A self-study guide to a binding site built around a tyrosine

The residue to notice first at this site is a tyrosine, held in a loop where its broad aromatic ring is open to a partner. It belongs to an EthD domain-containing protein from Acinetobacter, the target here. The binder is a minibinder of 67 residues, and two of its helices make nearly all of the contact. Every structure and every verdict below comes out of computed prediction; nothing has been measured at the bench.

Target sequence: MIKRMGLFQRRQDLTQTQFSAYWAKKHSPLVMRMPKFLHYTQNHCIDFLPNFTAGHPAFEIDGIAEMYWHDEQEMQQDFNSQQSIELLRQDETEFMSSISVCIVEEAAMQGIQSNVKIILSLSSANSLVTEQSLKQVLPNLRGIQRSDVQQMMDRPQLPALPYVPQQFFSLWYDQYAHVLADFESGAWQTFYTQSFQHIQRISVLMVHPLKVRVNY
Starting binder sequence: DEIERDLAREIKESTRRAVKSLKPMAESSSGKTPEAAERILRKFIEFIEDFAEDYDDDDDWDWWEEE

This is the structural model for those sequences.
């Protein structure tokens, strides 16, 4: 199975909400014209609590797409459909200012995918310290899954993002209140302190994962 | 079309879960994060309101006002 991630910056004249609405309502039908992909999830960014990672620079990401194919050949077949790809590329310019696309290697899920998703984007000298700290320190965490960036894909119609993460961690909680409880207890801050020496760039985003297609 | 209706349903369900989880916390004077909870709720409500304008589907659009 091949996993592809799209990383988007919104047009500067759009609010986050306007960007998310266009992405969900206007862009989704164009993506759905591709016949081969299995899964398509739009991770819409929501505000997070006061920035506790201010000791490091952030990634400027306004949306994260996740798509899966059986293999690279089927992925290439979807992107070789010239008419559908031209419409998709043209539509990206309607609501994005920048896009980066990468192929990732997805590690095995630890725990469960529950109702609330956080995406931690990371560039680190030692991501193992970060992963261990997340697992050990966040008492309400129900699931964690790492994706490691393997390859960047060219997108010449729009500029690339200035910084692209080396890893992503999908973190799953049962409830939004449990995320806030881990912040109030100091658990999130403890994770940050334990990982501090190895972090180069980090963002922690609460997202709304909109599942546009789930095929088997 | 059918895709847009399915998306609207999923967004309504997600917003309903967020309201159920966060509204008691946002309304509590004894918690430490009522302002953060209210901010997150406001973002969900803003998203669904912008979404609703294009679909003209009146199923459960105002259910968050009752909670």
């Amino acid at each position: 199975m091949i996993k592809r991630m799209g990383l988007f910056q919104r047009r500067q004249d759009l609010t986050q909400t306007q960007f998310s609405a266009y992405w969900a309502k206007k862009h989704s039908p164009l993506v759905m014209r591709m016949p081969k992909f299995l899964h398509y999830t739009q991770n819409h960014c929501i505000d997070f609590l006061p920035n506790f990672t201010a000791g490091h620079p952030a990634f400027e990401i306004d949306g994260i797409a996740e798509m899966y194919w059986h293999d690279e050949q089927e992925m290439q077949q979807d992107f070789n459909s010239q008419q559908s790809i031209e419409l998709l590329r043209q539509d990206e310019t309607e609501f994005m200012s920048s896009i980066s696309v990468c192929i990732v290697e997805e590690a095995a899920m630890q725990g469960i995918q529950s109702n609330v998703k956080i995406i931690l984007s990371l560039s680190s000298a030692n991501s193992l310290v970060t992963e261990q700290s997340l697992k050990q320190v966040l008492p309400n965490l129900r699931g964690i899954q790492r994706s490691d960036v393997q390859q960047m894909m060219d997108r010449p119609q729009l500029p690339a993002l200035p910084y692209v993460p080396q890893q992503f961690f999908s973190l799953w909680y049962d409830q939004y209140a449990h995320v806030l409880a881990d912040f109030e207890s100091g658990a999130w801050q403890t994770f940050y302190t334990q990982s501090f020496q190895h972090i180069q760039r980090i963002s922690v985003l609460m997202v709304h994962p909109l599942k546009v297609r789930v095929n088997y | 079309d059918e895709i847009e209706r399915d998306l609207a349903r999923e967004i309504k369900e997600s917003t309903r879960r967020a309201v159920k989880s966060l509204k008691p916390m946002a309304e509590s004077s004894s918690g430490k994060t009522p302002e953060a909870a209210e901010r997150i709720l406001r973002k969900f409500i803003e998203f669904i309101e912008d979404f609703a304008e294009d679909y003209d589907d009146d199923d459960d659009w105002d259910w968050w006002e009752e909670e």

The tyrosine is Tyr176 of the target. In the starting model, Ala18, Leu22 and Phe44 of the binder rest against it, and the side chain of binder Ser21 hydrogen-bonds to its backbone. Around it lie a greasy strand patch (target Leu210 and Val212), a loop running from Ile46 to Pro50, and a helix carrying Thr17, Ser20, Ala24 and Lys25. Each mutant below is compared with the baseline, the best design so far. Try to answer before reading on.

The first mutant carries A18S and K32R. In the baseline, binder Ala18 sits against target Tyr176, and binder Lys32 lies along target Glu184. Explain how this pair of swaps changes binding to the target.

Prediction: it erodes binding, so the baseline stays. The mutant's interface is not modelled clearly enough to read new contacts. Serine is more polar than alanine and may suit the tyrosine ring less well, but the two swaps are not separated.

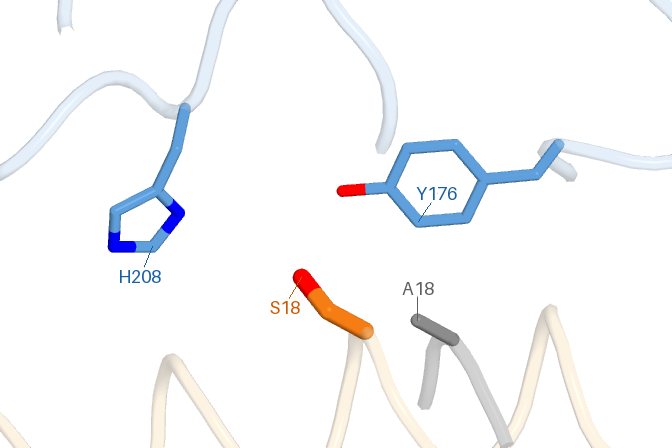
Close-up of A18S, the mutant laid onto the earlier design's pose, with the old side chain in gray, the new one in orange and target Tyr176 and His208 in blue. Throughout, dashed lines are the polar contacts of just the one model drawn; the text counts only contacts that most of the models share.

The next mutant carries E10K and A37F. Binder Glu10 lies against target Leu210, while binder Ala37 makes only light contact with target Leu180. Do these swaps improve complementarity at the interface with the target?

Prediction: no, binding is about the same, and the baseline is kept. Phe37 now reaches target Leu49, Val179, Leu180 and Phe183, while Lys10 only grazes Val212. The whole pose shifts: binder Glu4 and Leu7 gain target Pro29, but Ser14 loses its hydrogen bond to His208 and Ala18 leaves Tyr176. Gains and losses may roughly cancel.

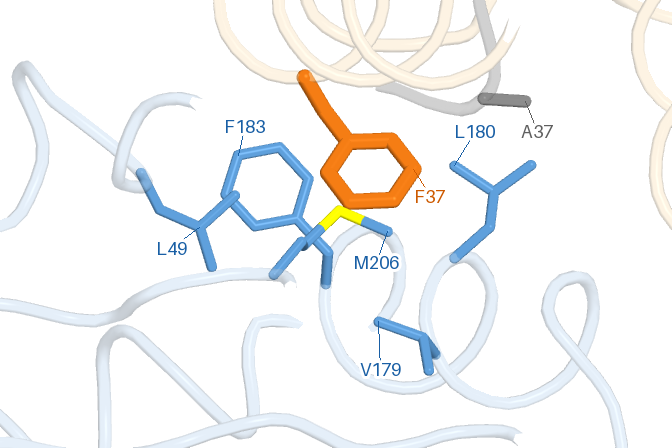
Close-up of A37F, the old binder laid onto the new pose, with target Leu49, Val179, Leu180, Phe183 and Met206.

Now take L22R, T33I and R39K together. Binder Leu22 rests on target Tyr176, Thr33 sits by target Glu184, and the side chain of Arg39 hydrogen-bonds to the backbone of target Phe48. Does this trio make a better or a worse binder?

Prediction: a worse binder, and the baseline is unchanged. The model does not settle on a pose that can be trusted, so the contacts cannot explain the result. One plausible factor is the charge that Arg22 brings to a place where a nonpolar side chain met an aromatic ring.

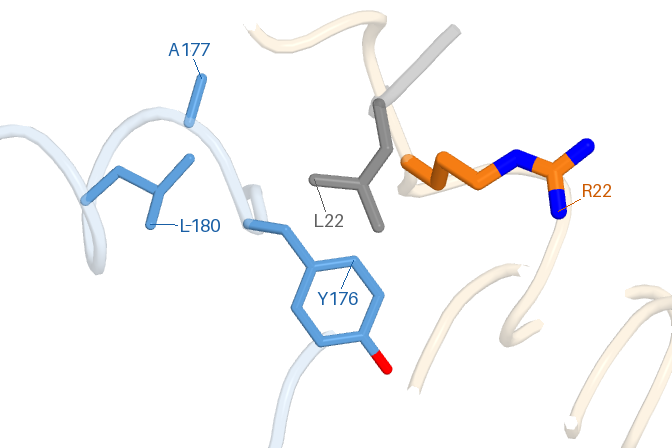
Close-up of L22R, with target Tyr176, Ala177 and Leu180.

The next mutant combines S21Y, K32H and F51Q. The side chain of binder Ser21 hydrogen-bonds to the backbone of target Tyr176 and Ala177, and Lys32 lies by target Glu184. Phe51 covers target Ala24 and Lys25, and its own backbone hydrogen-bonds to Lys25. Could the three swaps give the binder a tighter hold on the target?

Prediction: no, a looser hold; the baseline stands. The new contacts are too uncertain to describe. Glutamine is polar where phenylalanine offered a nonpolar face, which may be part of the cost, though any of the three could contribute.

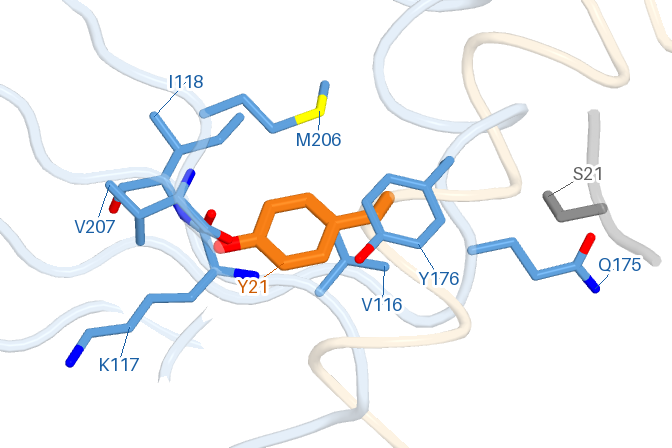
Close-up of S21Y, the mutant laid onto the earlier design's pose, with target Val116, Lys117, Ile118, Gln175, Tyr176, Met206 and Val207.

Consider I11F, A36L and K43M. Binder Ile11 touches target Leu210, Ala36 touches target Leu49, and Lys43 lies against target Asp47. Explain how these swaps change binding.

Prediction: they boost binding by a large margin, and all three join the baseline. Phe11 now covers target His44, His208 and Leu210, Leu36 meets Leu180, and Met43 meets Ile46. Binder Phe47 also gains Thr17, while Phe51 loses its backbone hydrogen bond to Lys25. Larger or less polar side chains probably bury more nonpolar surface, but the share of each swap is unknown.

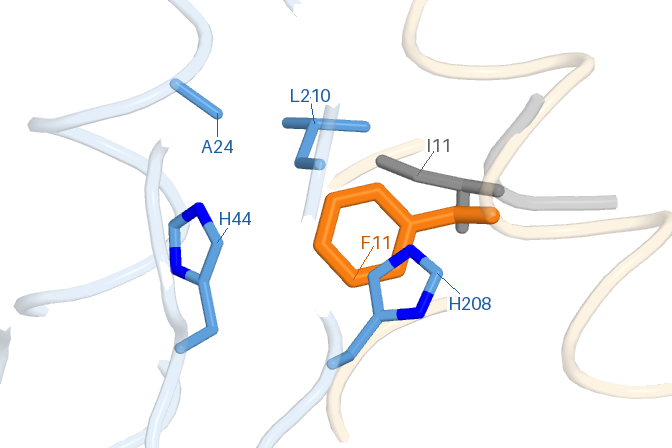
Close-up of I11F, with target Ala24, His44, His208 and Leu210.

From this new baseline, try L7F with L22E. Binder Leu7 sits on target Leu210 and Val212, and Leu22 on target Tyr176 and Leu180. Does the pair improve complementarity?

Prediction: no, binding worsens, and by a lot. The baseline remains. No reliable set of new contacts emerges. Glu22 puts a charge among nonpolar neighbours, a likely penalty, yet the effect of Phe7 cannot be told apart from it.

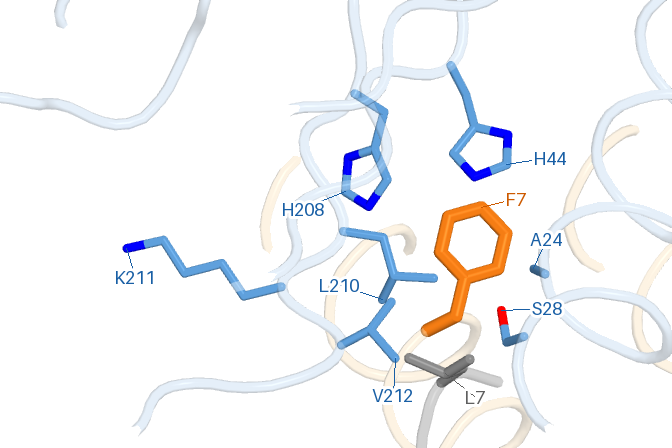
Close-up of L7F, with target Ala24, Ser28, His44, His208, Leu210, Lys211 and Val212.

The next mutant has A18V, F44N and F47Y. Binder Ala18 faces target Tyr176, Phe44 faces target Ile46 and Tyr176, and Phe47 contacts target Thr17, Ser20, His44 and Ile46. Is this a better or a worse binder?

Prediction: a far worse binder, so nothing is carried forward. The predicted interface is too unsure to list its contacts. Asn44 is smaller and more polar than the phenylalanine it replaces, which may leave target Ile46 and Tyr176 poorly covered.

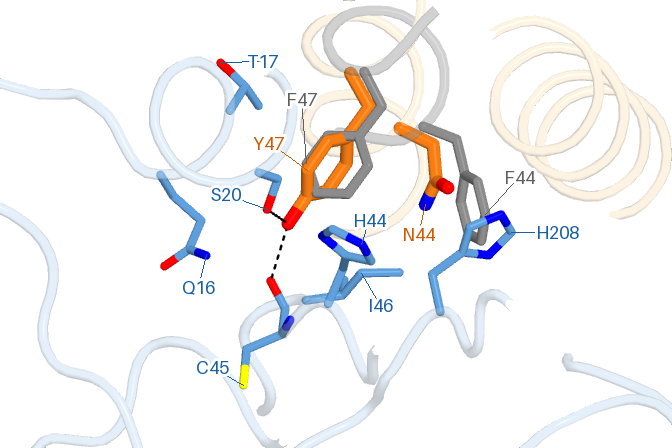
Close-up of F47Y and F44N, with target Gln16, Thr17, Ser20, His44, Cys45, Ile46 and His208.

Next come L7V, F11L and F47L. Binder Leu7 touches target Leu210 and Val212, Phe11 covers His44, His208 and Leu210, and Phe47 covers Thr17, Ser20, His44 and Ile46. Could these trimmed side chains give the binder a tighter hold?

Prediction: no, a looser hold, and the baseline stays. Val7 keeps only Leu210, Leu11 merely brushes His208, and Leu47 keeps only Thr17. Met43 picks up Gln16 and the backbone of Phe51 regains its hydrogen bond to Lys25, without making up the difference. Smaller side chains probably cover less of the target here.

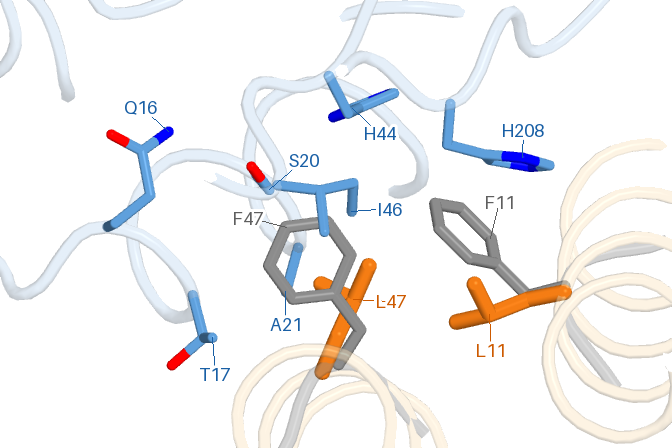
Close-up of F47L and F11L, with target Gln16, Thr17, Ser20, Ala21, His44, Ile46 and His208.

Now E4S, E10K and F47K. Binder Glu4 lies by target Lys25, Glu10 by target Leu210, and Phe47 still spans Thr17, Ser20, His44 and Ile46. Explain how the swaps change binding.

Prediction: they erode it severely, and the baseline is kept. The side chain of Ser4 hydrogen-bonds to the backbone of Lys25, Lys10 makes slight contact with Leu210 and Lys211, and Lys47 retains only Ile46. Elsewhere, Ser21 loses its hydrogen bond to the backbone of Tyr176. A charged lysine is probably a poor stand-in for Phe47, though it is not tested alone.

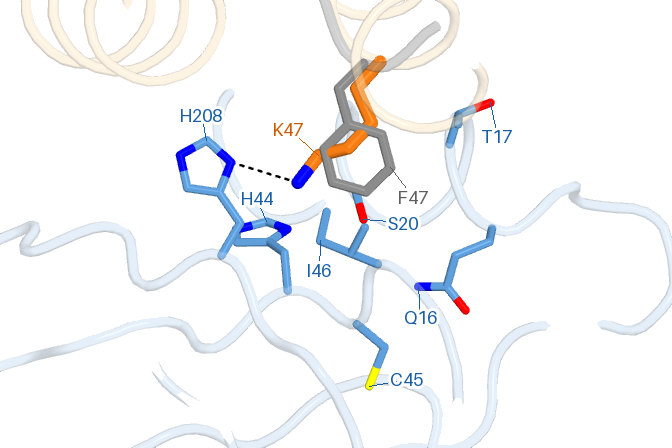
Close-up of F47K, with target Gln16, Thr17, Ser20, His44, Cys45, Ile46 and His208.

The next mutant carries E10L and I40A. Binder Glu10 lies against target Leu210, and Ile40 against target Asp47 and Met206. Do these swaps improve complementarity?

Prediction: yes, binding improves, and both swaps enter the baseline. Ala40 now shares a backbone-to-backbone hydrogen bond with Asp47 and touches Phe48, while Leu10 only skims Lys211. Phe11 gains Ala24, Thr15 gains a hydrogen bond to His208, and Leu22 gains Phe48; Ser21 loses its hydrogen bonds to the target backbone. The smaller alanine may let the loop come closer, but Leu10 could matter too.

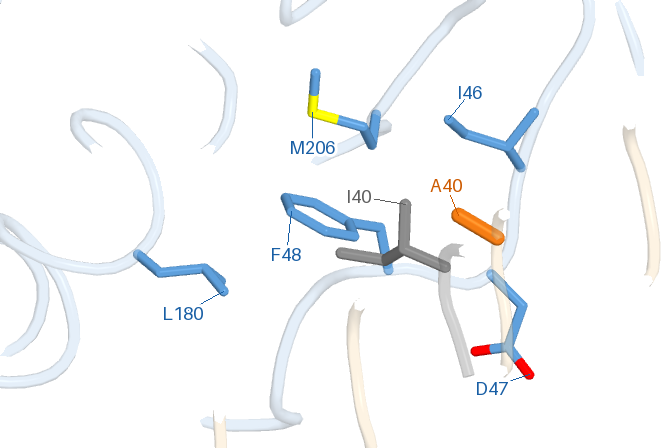
Close-up of I40A, with target Ile46, Asp47, Phe48, Leu180 and Met206.

Take S21I, E46D and F47Y. Binder Ser21 has only slight contact with target Tyr176, Glu46 touches target Thr17, and Phe47 now nestles among target Ser20, Ala21, Ala24 and Leu210. A better or a worse binder?

Prediction: a much worse one, and the baseline holds. Ile21 and Asp46 keep their old partners. Tyr47 touches Thr17 and Ser20 and hydrogen-bonds to Ser20, but gives up Ala21, Ala24 and Leu210. Thr15 also loses its bond to His208. The added polar hydroxyl may fit this nonpolar pocket badly.

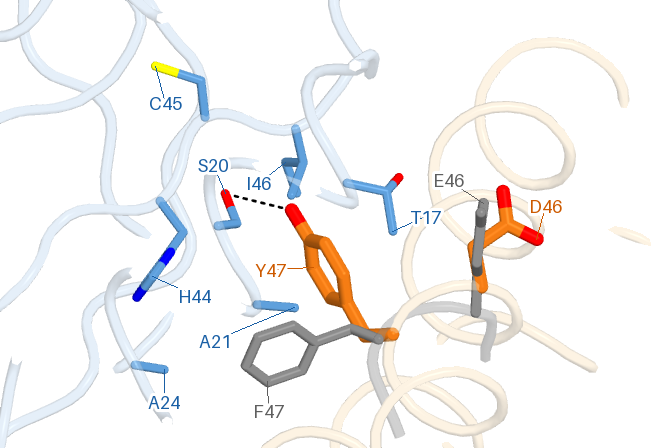
Close-up of F47Y and E46D, with target Thr17, Ser20, Ala21, Ala24, His44, Cys45 and Ile46.

Now D1S, L22A and D50Q. Binder Asp1 has no steady contact, Leu22 meets target Phe48 and Tyr176, and Asp50 touches target Ala21 and forms a salt bridge with Lys25. Could this mutant hold the target more tightly?

Prediction: no, the hold is far looser, and the baseline is retained. Ala22 keeps Tyr176 but loses Phe48, Gln50 makes only faint contact with Thr17, and Ser1 still touches nothing steadily. The pose shifts, and Met25 and Leu36 also come away from Phe48. The small alanine probably leaves that ring less covered, although the lost salt bridge is a second candidate.

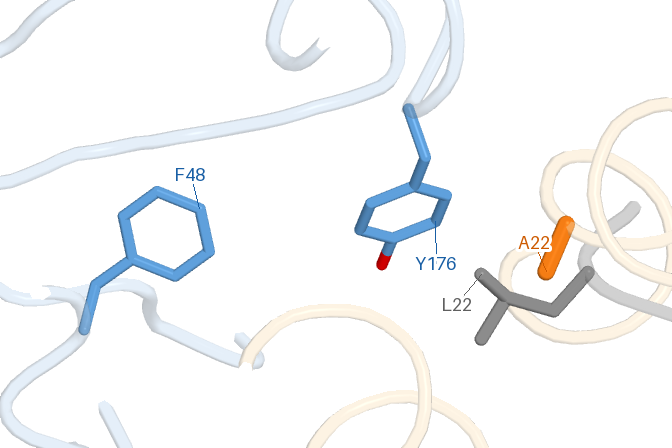
Close-up of L22A, with target Phe48 and Tyr176.

Next, I3V, T33W and E46T. Binder Ile3 touches target Met32, Thr33 touches target Leu180 and hydrogen-bonds to Glu184, and Glu46 touches target Thr17. Explain what happens to binding.

Prediction: it is eroded, and the baseline stays. Yet all three new side chains keep their old partners, and Trp33 even adds Pro50. Away from the swaps, Ala40 loses its backbone hydrogen bond with Asp47 and Asp50 loses its salt bridge with Lys25, though its backbone now bonds to Lys25. The local contacts do not explain the verdict.

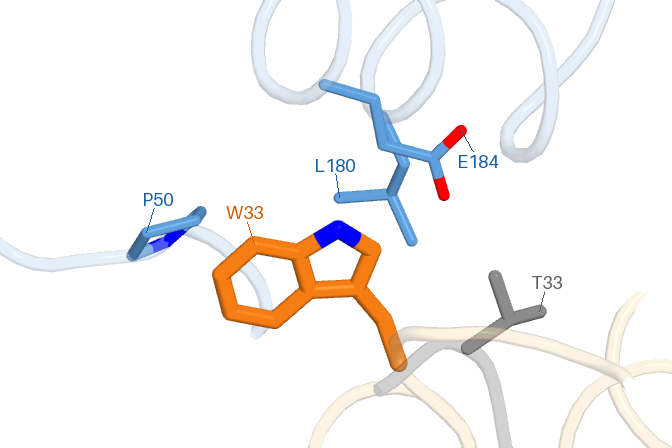
Close-up of T33W, with target Pro50, Leu180 and Glu184.

Consider L22M, L36T and F47D. Binder Leu22 lies on target Phe48 and Tyr176, Leu36 on Phe48 and Leu180, and Phe47 among Ser20, Ala21, Ala24 and Leu210. Do the swaps improve the fit?

Prediction: no, binding becomes far worse, and the baseline is untouched. The new arrangement cannot be read with confidence. A charged aspartate in a largely nonpolar pocket is a likely problem, but it arrives with two other swaps.

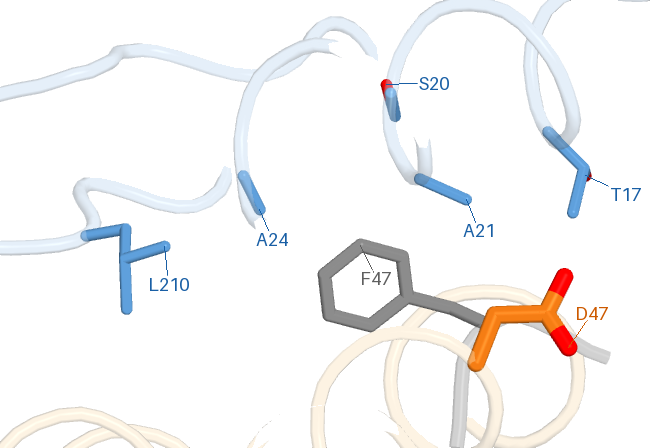
Close-up of F47D, with target Thr17, Ser20, Ala21, Ala24 and Leu210.

Now L7I, F11H and M43K. Binder Leu7 touches target Ser28, Pro29 and Val212, Phe11 touches Ala24, Leu210 and Val212, and Met43 touches Gln16, Ile46 and Asp47. A better or a worse binder?

Prediction: far worse, so the baseline stays. Again the modelled contacts are too doubtful to report. Histidine is more polar than phenylalanine and may sit less happily beside Leu210 and Val212, but no swap is isolated.

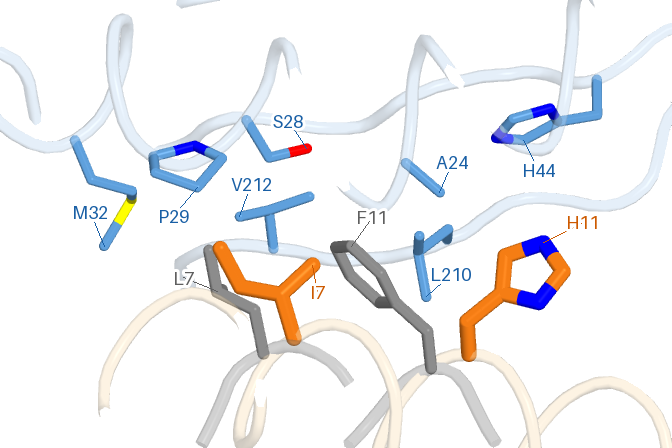
Close-up of L7I and F11H, with target Ala24, Ser28, Pro29, Met32, His44, Leu210 and Val212.

Finally, D6Q, F47L and F51L. Binder Asp6 has no steady contact, Phe47 meets target Ser20, Ala21, Ala24 and Leu210, and Phe51 meets Ala24 and Lys25. Could this mutant hold the target more tightly?

Prediction: yes, a tighter hold, and all three swaps are adopted. Leu47 touches Thr17, Ser20 and Ala21, Leu51 touches Ala21 and Lys25, and Gln6 remains without steady contact. Ile3 gains Pro29 and Glu4 gains Lys25 and Lys26, while Asp50 loses its salt bridge with Lys25. Both leucines stay nonpolar, which may be what these positions require.

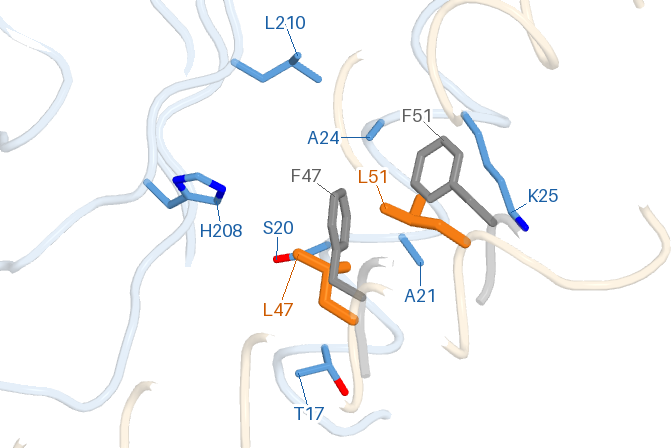
Close-up of F47L and F51L, with target Thr17, Ser20, Ala21, Ala24, Lys25, His208 and Leu210.

This last mutant is the overall best, predicted to bind far better than the starting design. It carries D6Q, E10L, I11F, A36L, I40A, K43M, F47L and F51L.

Final binder sequence: DEIERQLARLFKESTRRAVKSLKPMAESSSGKTPELAERALRMFIELIEDLAEDYDDDDDWDWWEEE

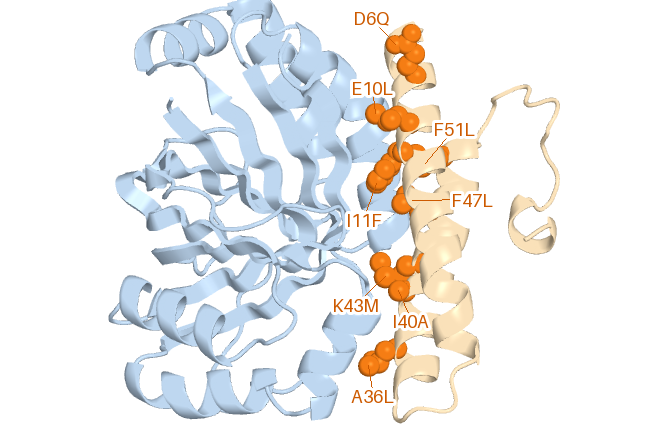
The whole final complex, with the target in pale blue, the binder in pale orange and the side chains that differ from the start as orange spheres.

What does this target want from a binder? The predictions favor a nonpolar first helix: Leu7 near Val212, Phe11 across Ala24, His44, His208 and Leu210, and Leu22 on Phe48 and Tyr176. Every replacement tried at 7 or 22, and both tried for Phe11, fell in a losing mutant, always with companions. Ala18, small and nonpolar beside Tyr176, also lost with either replacement.

On the second helix, the predictions favor Leu36 by Phe48 and Leu180, small Ala40 by Asp47, and Met43 by Ile46. Position 47 seems to want a nonpolar side chain: tyrosine, lysine and aspartate appear only in losing mutants, while leucine appears in one loser and in the final design. Position 51 looks similar, with leucine accepted and glutamine in a loser.

Polar groups seem most useful at the rim, where Glu4 can pair with Lys26, Arg39 with Asp47, and Thr33 can hydrogen-bond to Glu184. What to avoid is charge or added polarity at 11, 22 and 47. Because swaps always came in groups, these are leanings rather than proofs, and testing them one at a time would sharpen them.